# Designing a minibinder for a Phocaeicola coprocola glycosyltransferase

An exposed β-strand poses two chemical problems at once: its backbone needs hydrogen-bond partners, and the hydrophobic side chains around it need shelter from water. Here an 86-residue minibinder meets such a site, flanked by helices, on a glycosyltransferase family 2 protein from Phocaeicola coprocola. All structures and outcomes below are computed, not measured.

Target sequence: MKLSIIVPMCNSEKYIRTCLDSLVKQDLCIDDYEIIIINYGSSDNSEEIVKEYMKQYPQILLYSQENGGQSKARNKGISLARGQYVCLVHSPYN

Starting binder: MKKYYALVLYEEDGKRKEKLIKADTFKELIEEVMEYGGVLFAPIFNEDDGIIYAWIYPLDKDTKKIENKFTNKIIDEALEKFLEEE

Initially, the binder's fourth strand pairs with target V86, L88 and H90, while its first helix covers target L3, I5, L23 and L28. Each variant is built from and compared with the best design so far, called the reference.

## 1. K27->R + P58->F + K61->V

Binder K27, P58 and K61 rest against target L28, Y85 and Q84, respectively. What these mutations do is reduce predicted binding. The variant cannot be placed reliably on the target, so no contacts are available to explain the loss.

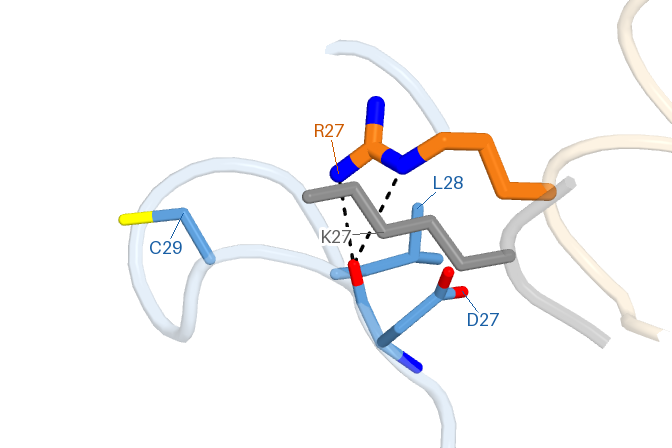
K27->R near target D27, L28 and C29, with the old side chain gray, the new one orange and target residues blue. In every panel, a dashed line is a polar contact in that particular model; the discussion ignores those that don't recur across predictions.

## 2. D60->S + D62->E + K64->P

Of these binder loop residues, only K64 steadily engages the target, hydrogen-bonding to the A81 backbone. The effect on predicted binding is neutral, and the reference stands. Proline gives up that bond and some packing disappears elsewhere, but a new hydrogen bond from binder N68 to target R74 may compensate.

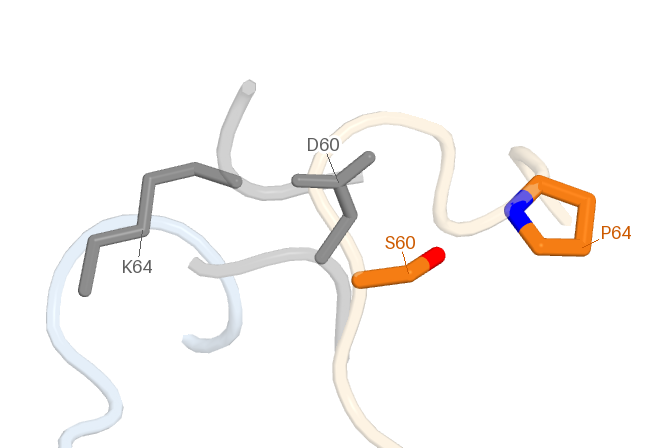
K64->P and D60->S, with the old binder laid onto the new pose and no target residue close enough to draw.

## 3. Y57->F + P58->D

Binder Y57 pairs its backbone with target V86 and touches L88, while P58 meets target Y85. With both mutations installed, the design is expected to be an inferior binder. No dependable complex emerges. Aspartate, a poor strand former, may disturb the pairing, though the lost tyrosine hydroxyl could also matter.

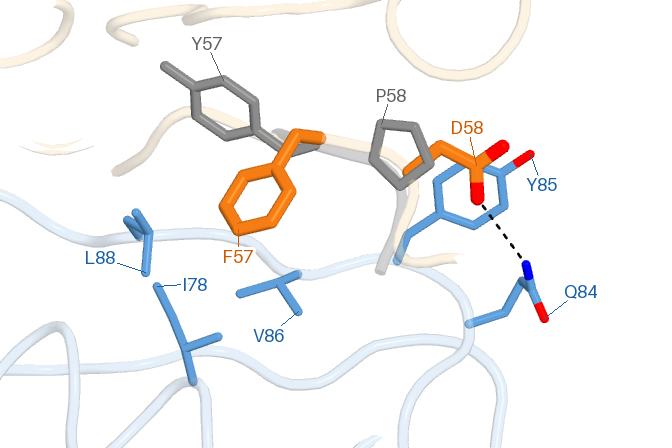
Y57->F + P58->D beside target Y85, V86 and L88.

## 4. F26->S + P58->F

Binder F26 nestles among target I5, L23, Q26 and L28, and P58 lies against target Y85. In the modelled complex, this variant binds less favorably than the reference. Its placement is uncertain. Serine would plausibly leave the hydrophobic patch uncovered, but P58->F, shared with variant 1, may contribute.

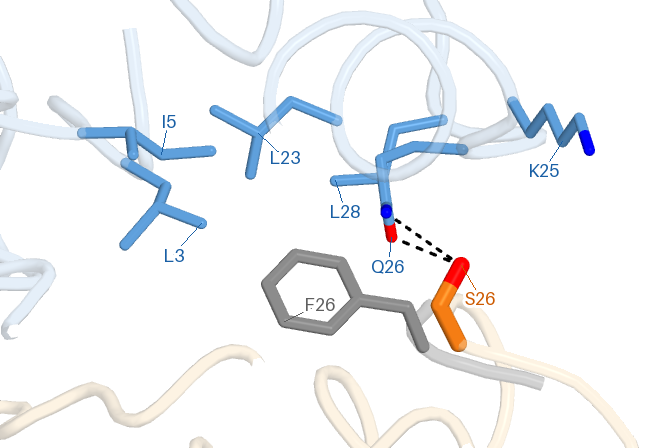
F26->S among target I5, L23, Q26 and L28.

## 5. M34->R + L59->P

Binder M34 covers target L3 and Y85; L59 touches target A81 and V86 and pairs with the Q84 backbone. Together, the mutations lower predicted binding. No reliable arrangement results, perhaps because proline lacks an amide hydrogen for pairing and arginine brings charge to a nonpolar surface.

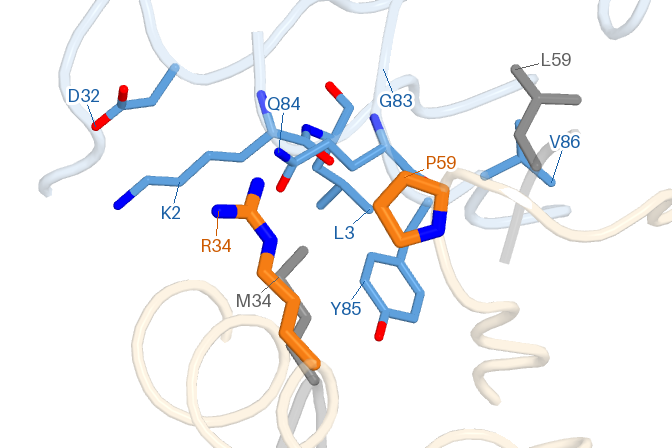
M34->R + L59->P laid onto the earlier pose, near target L3, Q84, Y85 and V86.

## 6. K27->M + L59->K

Binder K27 leans on target L28, while L59 lies beside target A81, Q84 and V86. The computed effect on binding is positive, and this variant becomes the reference.

The binder shifts, bringing M27 onto target I5, L23 and Q26, and F26 away from target I5 and onto C87. Binder K59 keeps the backbone pairing and adds a hydrogen bond to the target A81 backbone. Methionine probably suits the hydrophobic patch, and lysine the exposed carbonyl, but their contributions cannot be separated.

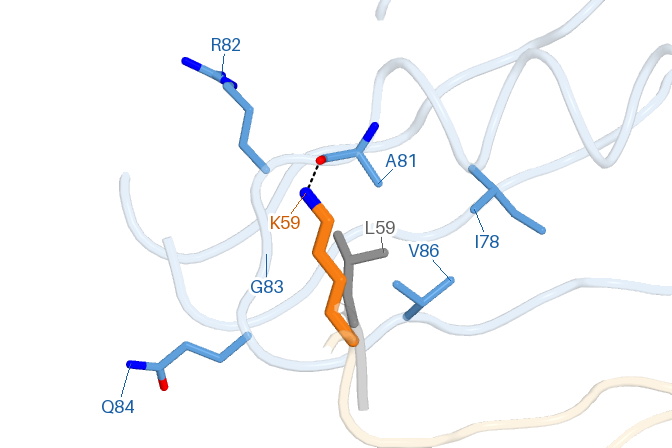
L59->K beside target A81, Q84 and V86.

## 7. I52->H + Y57->A

Binder I52 now only grazes target H90, while Y57 lies across target V86 and L88. With these mutations, the design is predicted to be a superior binder, and both are carried forward.

Binder H52 reaches target P92, and A57 keeps only the backbone bond to target V86. Binder T63 gains contact with target I78, and E67 forms a salt bridge with target R74. Removing the tyrosine ring may let this binder loop settle against the target helix.

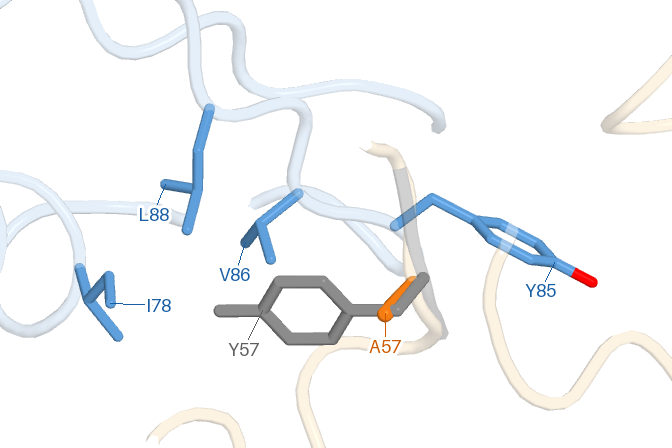
Y57->A near target I78, V86 and L88.

## 8. I56->T + A57->E

Binder I56 sits against target Y85 and C87, and A57 pairs with target V86. In the model, the variant binds far less favorably than the reference. It finds no convincing position, possibly because burying a hydroxyl and a carboxylate along this nonpolar strand is costly.

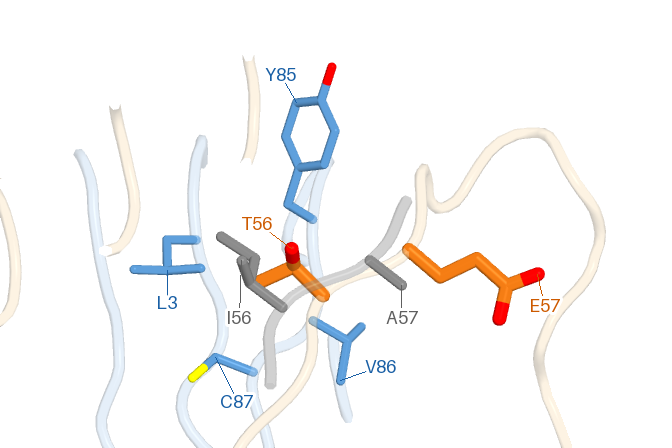
I56->T + A57->E opposite target Y85, V86 and C87.

## 9. H52->W + W55->Y

Binder H52 touches target P92, while W55 meets target L88 through both backbone and side chain. What the pair does is weaken predicted binding. W52 reaches target Y15, V89 and S91, and Y55 adds target H90, but binder T63 leaves target I78. The added contacts apparently do not repay what is lost.

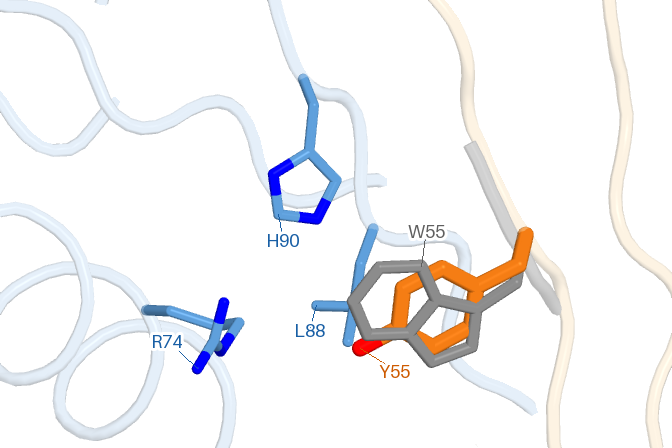
W55->Y near target R74, L88 and H90.

## 10. I51->M + P58->I

Binder I51 contacts target V89, and P58 contacts target Y85. The effect on predicted binding is strongly negative. As with the earlier replacements of P58, the complex is poorly defined. Proline may shape the end of the strand, although it is never mutated alone.

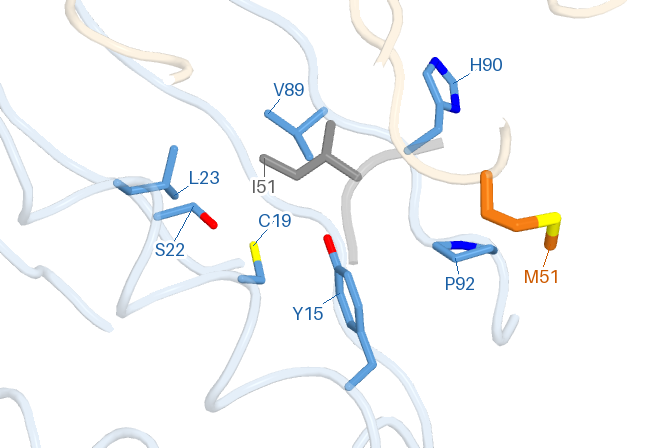
I51->M laid onto the earlier pose, near target C19, L23 and V89.

## 11. M34->K + I51->L

Binder M34 covers target L3 and Y85, while I51 adjoins target V89. So modified, the design is expected to be a much poorer binder. No trustworthy geometry is obtained. Charge at position 34 may be unwelcome, as in variant 5, but leucine could share the responsibility.

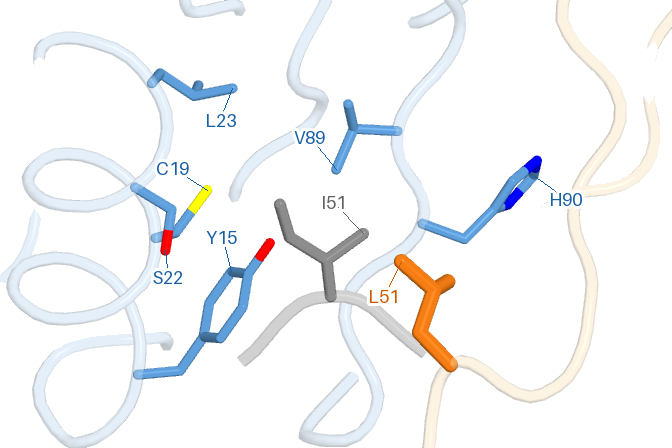
I51->L laid onto the earlier pose, near target C19, S22 and V89.

## 12. H52->I + W55->Y

Binder H52 and W55 rest on target P92 and L88, respectively. The modelled variant binds less favorably than the reference. I52 merely brushes target H90, while Y55 retains target L88. Binder E67 loses its salt bridge to target R74, and binder E31 approaches the like-charged target D27, suggesting an electrostatic cost.

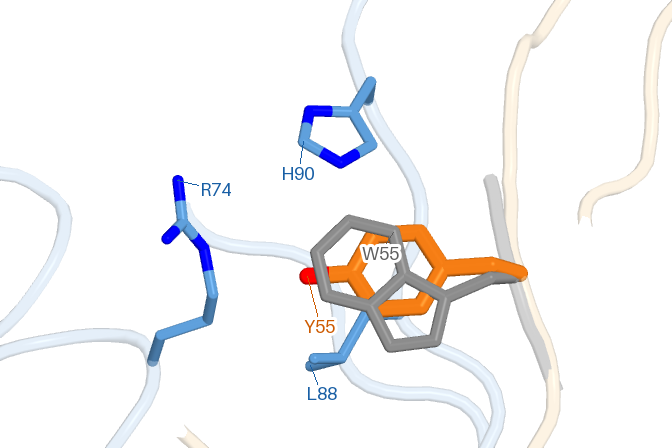
W55->Y alongside target R74, L88 and H90.

## 13. Y4->D + K59->M

Binder Y4 skims target S22, while K59 touches target A81 and V86 and hydrogen-bonds to the A81 and Q84 backbones. These mutations sharply reduce predicted binding. D4 makes no lasting contact. M59 preserves the packing and backbone pairing, but its side chain cannot donate a hydrogen bond to target A81. Losing the amine is a plausible cause, though aspartate may also unsettle the binder's first strand.

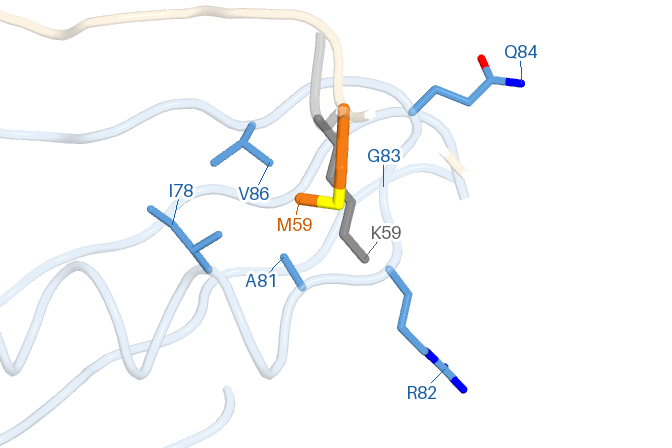
K59->M beside target A81, Q84 and V86.

## 14. L20->I + V39->L + I51->K

Binder L20 has no steady target partner, V39 touches target Y85, and I51 touches target V89. The predicted effect on binding is positive, and all three mutations enter the reference.

L39 stays on target Y85, while neither I20 nor K51 holds a target contact. Binder H52 and P58 release target P92 and Y85, but binder M34, Y53 and W55 gain target K2, V89 and V86, respectively. The benefit may therefore come indirectly, from a better-seated strand.

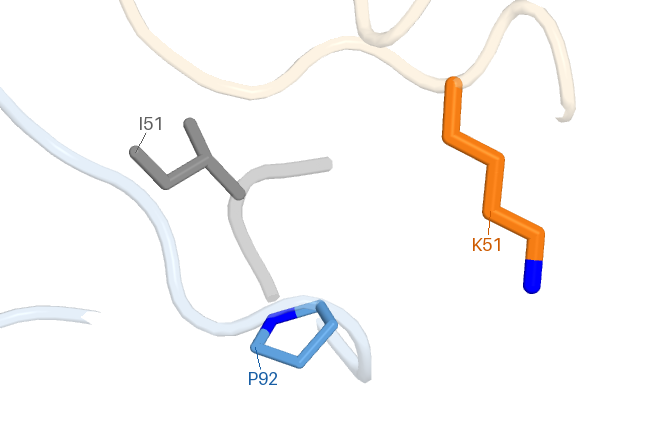
I51->K near target P92, with the old binder laid onto the new pose.

## 15. D62->A + I66->N

Neither of these binder loop residues consistently touches the target. With both replaced, the design is predicted to be an equivalent binder, and the reference is retained. A62 reaches target V86 while binder T63 leaves target I78 and V86, so the loop seems simply to exchange contacts.

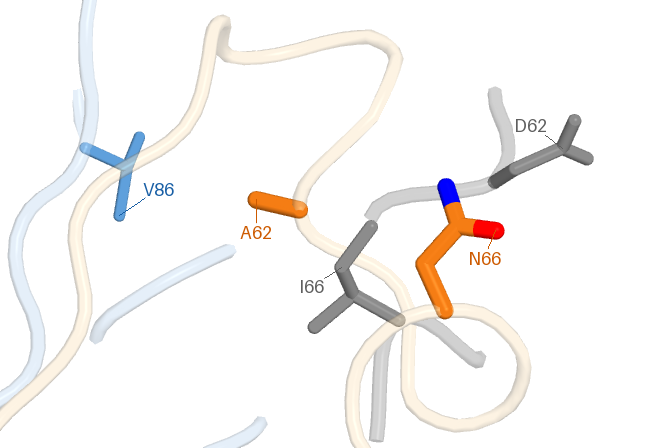
D62->A + I66->N near target V86, with the old binder laid onto the new pose.

## 16. W55->A + A57->V

Binder W55 spans target V86 and L88, and A57 pairs with the target V86 backbone. In the computed complex, the variant binds less favorably than the reference. Both positions keep their backbone bonds, but neither new side chain packs against the target. Strand pairing seemingly cannot make up for the cover that the indole provides.

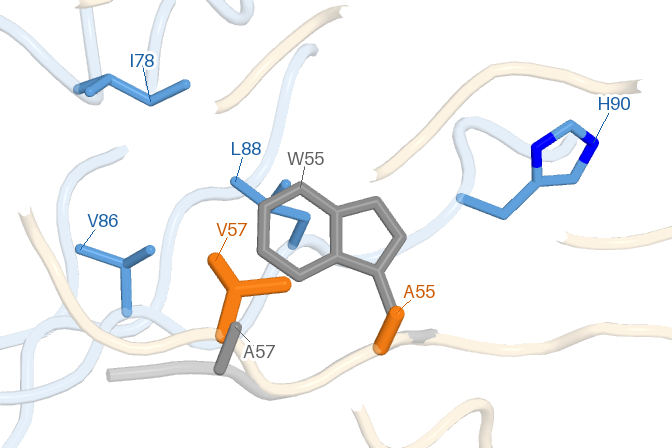
W55->A + A57->V opposite target I78, V86 and L88.

## 17. K51->L + I66->N

Binder K51 and I66 both lack stable target contacts. What the mutations do is greatly diminish predicted binding. L51 settles on target C19 and V89, while binder T63 loses target V86 and binder K64 loses target N75 and S79. Because I66->N is tolerated in variant 15, leucine is the likelier cause, perhaps gaining local packing at the expense of the overall fit.

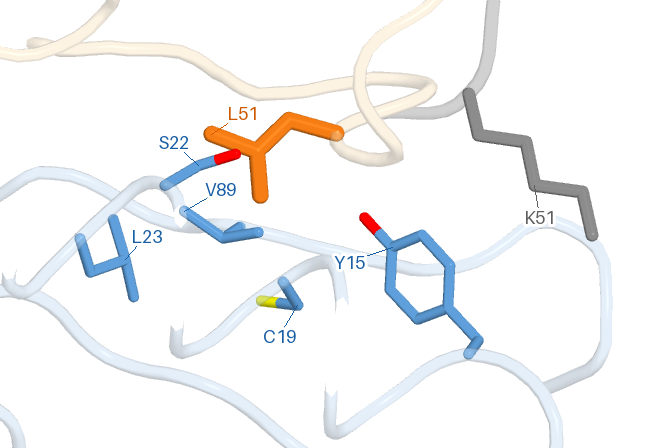
K51->L near target C19 and V89, with the old binder laid onto the new pose.

## 18. I56->V + A57->T + K59->Q

Binder I56 touches target Y85 and C87, A57 pairs with target V86, and K59 bonds to target A81 and Q84. The effect on modelled binding is negative. The shorter V56 loses target Y85, T57 keeps the pairing, and Q59 adds a hydrogen bond to the target G83 backbone. Reduced hydrophobic packing or the missing charge may outweigh that gain.

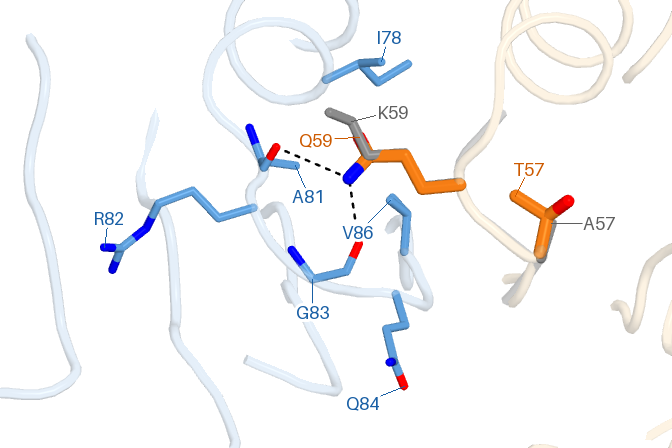
A57->T and K59->Q near target A81, G83 and V86.

## 19. W55->Y + A57->Y

Binder W55 covers target V86 and L88, whereas A57 contributes only its backbone bond. This variant is predicted to bind less favorably than the reference. Y55 keeps target L88 and Y57 covers both V86 and L88, but binder K59 and T63 lose their packing against target A81 and I78. Consistent with variant 7, a ring at position 57 may hold the loop away.

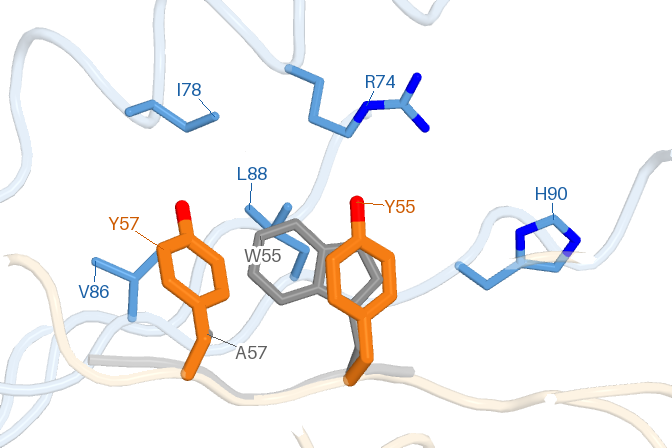
W55->Y + A57->Y near target I78, V86 and L88.

## The resulting design and what the target favors

Variant 14 is the best design overall, with far better predicted binding than the start. It carries L20->I + K27->M + V39->L + I51->K + I52->H + Y57->A + L59->K.

Final binder: MKKYYALVLYEEDGKRKEKIIKADTFMELIEEVMEYGGLLFAPIFNEDDGKHYAWIAPKDKDTKKIENKFTNKIIDEALEKFLEEE

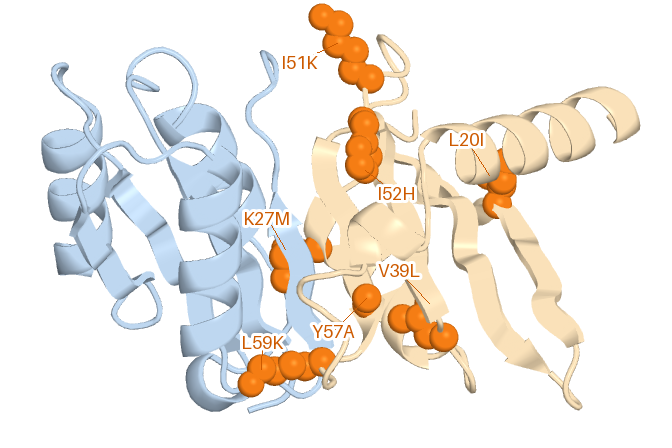
The final complex, with the target pale blue, the binder pale orange and side chains that differ from the start as orange spheres.

The predictions favor a binder whose backbone at positions 53, 55, 57 and 59 pairs with target H90, L88, V86 and Q84. Along this stretch they prefer a broad aromatic, W55, over target V86 and L88; a branched hydrophobe, I56, against target Y85 and C87; a small A57; and a lysine at 59 that reaches the target A81 backbone. Nonpolar binder F26, M27, I30, M34 and L39 cover the patch around target L3, I5, L23 and Y85, while polar binder T63, K64 and E67 meet the target helix from R74 to S79.

The predictions also favor keeping binder P58 and the polar K51 and H52. They disfavor charge at binder position 34, larger side chains at 57, hydrophobes at 51 or 59, and smaller residues at 26, 55 or 56. Since every variant combines mutations, each of these preferences remains an inference.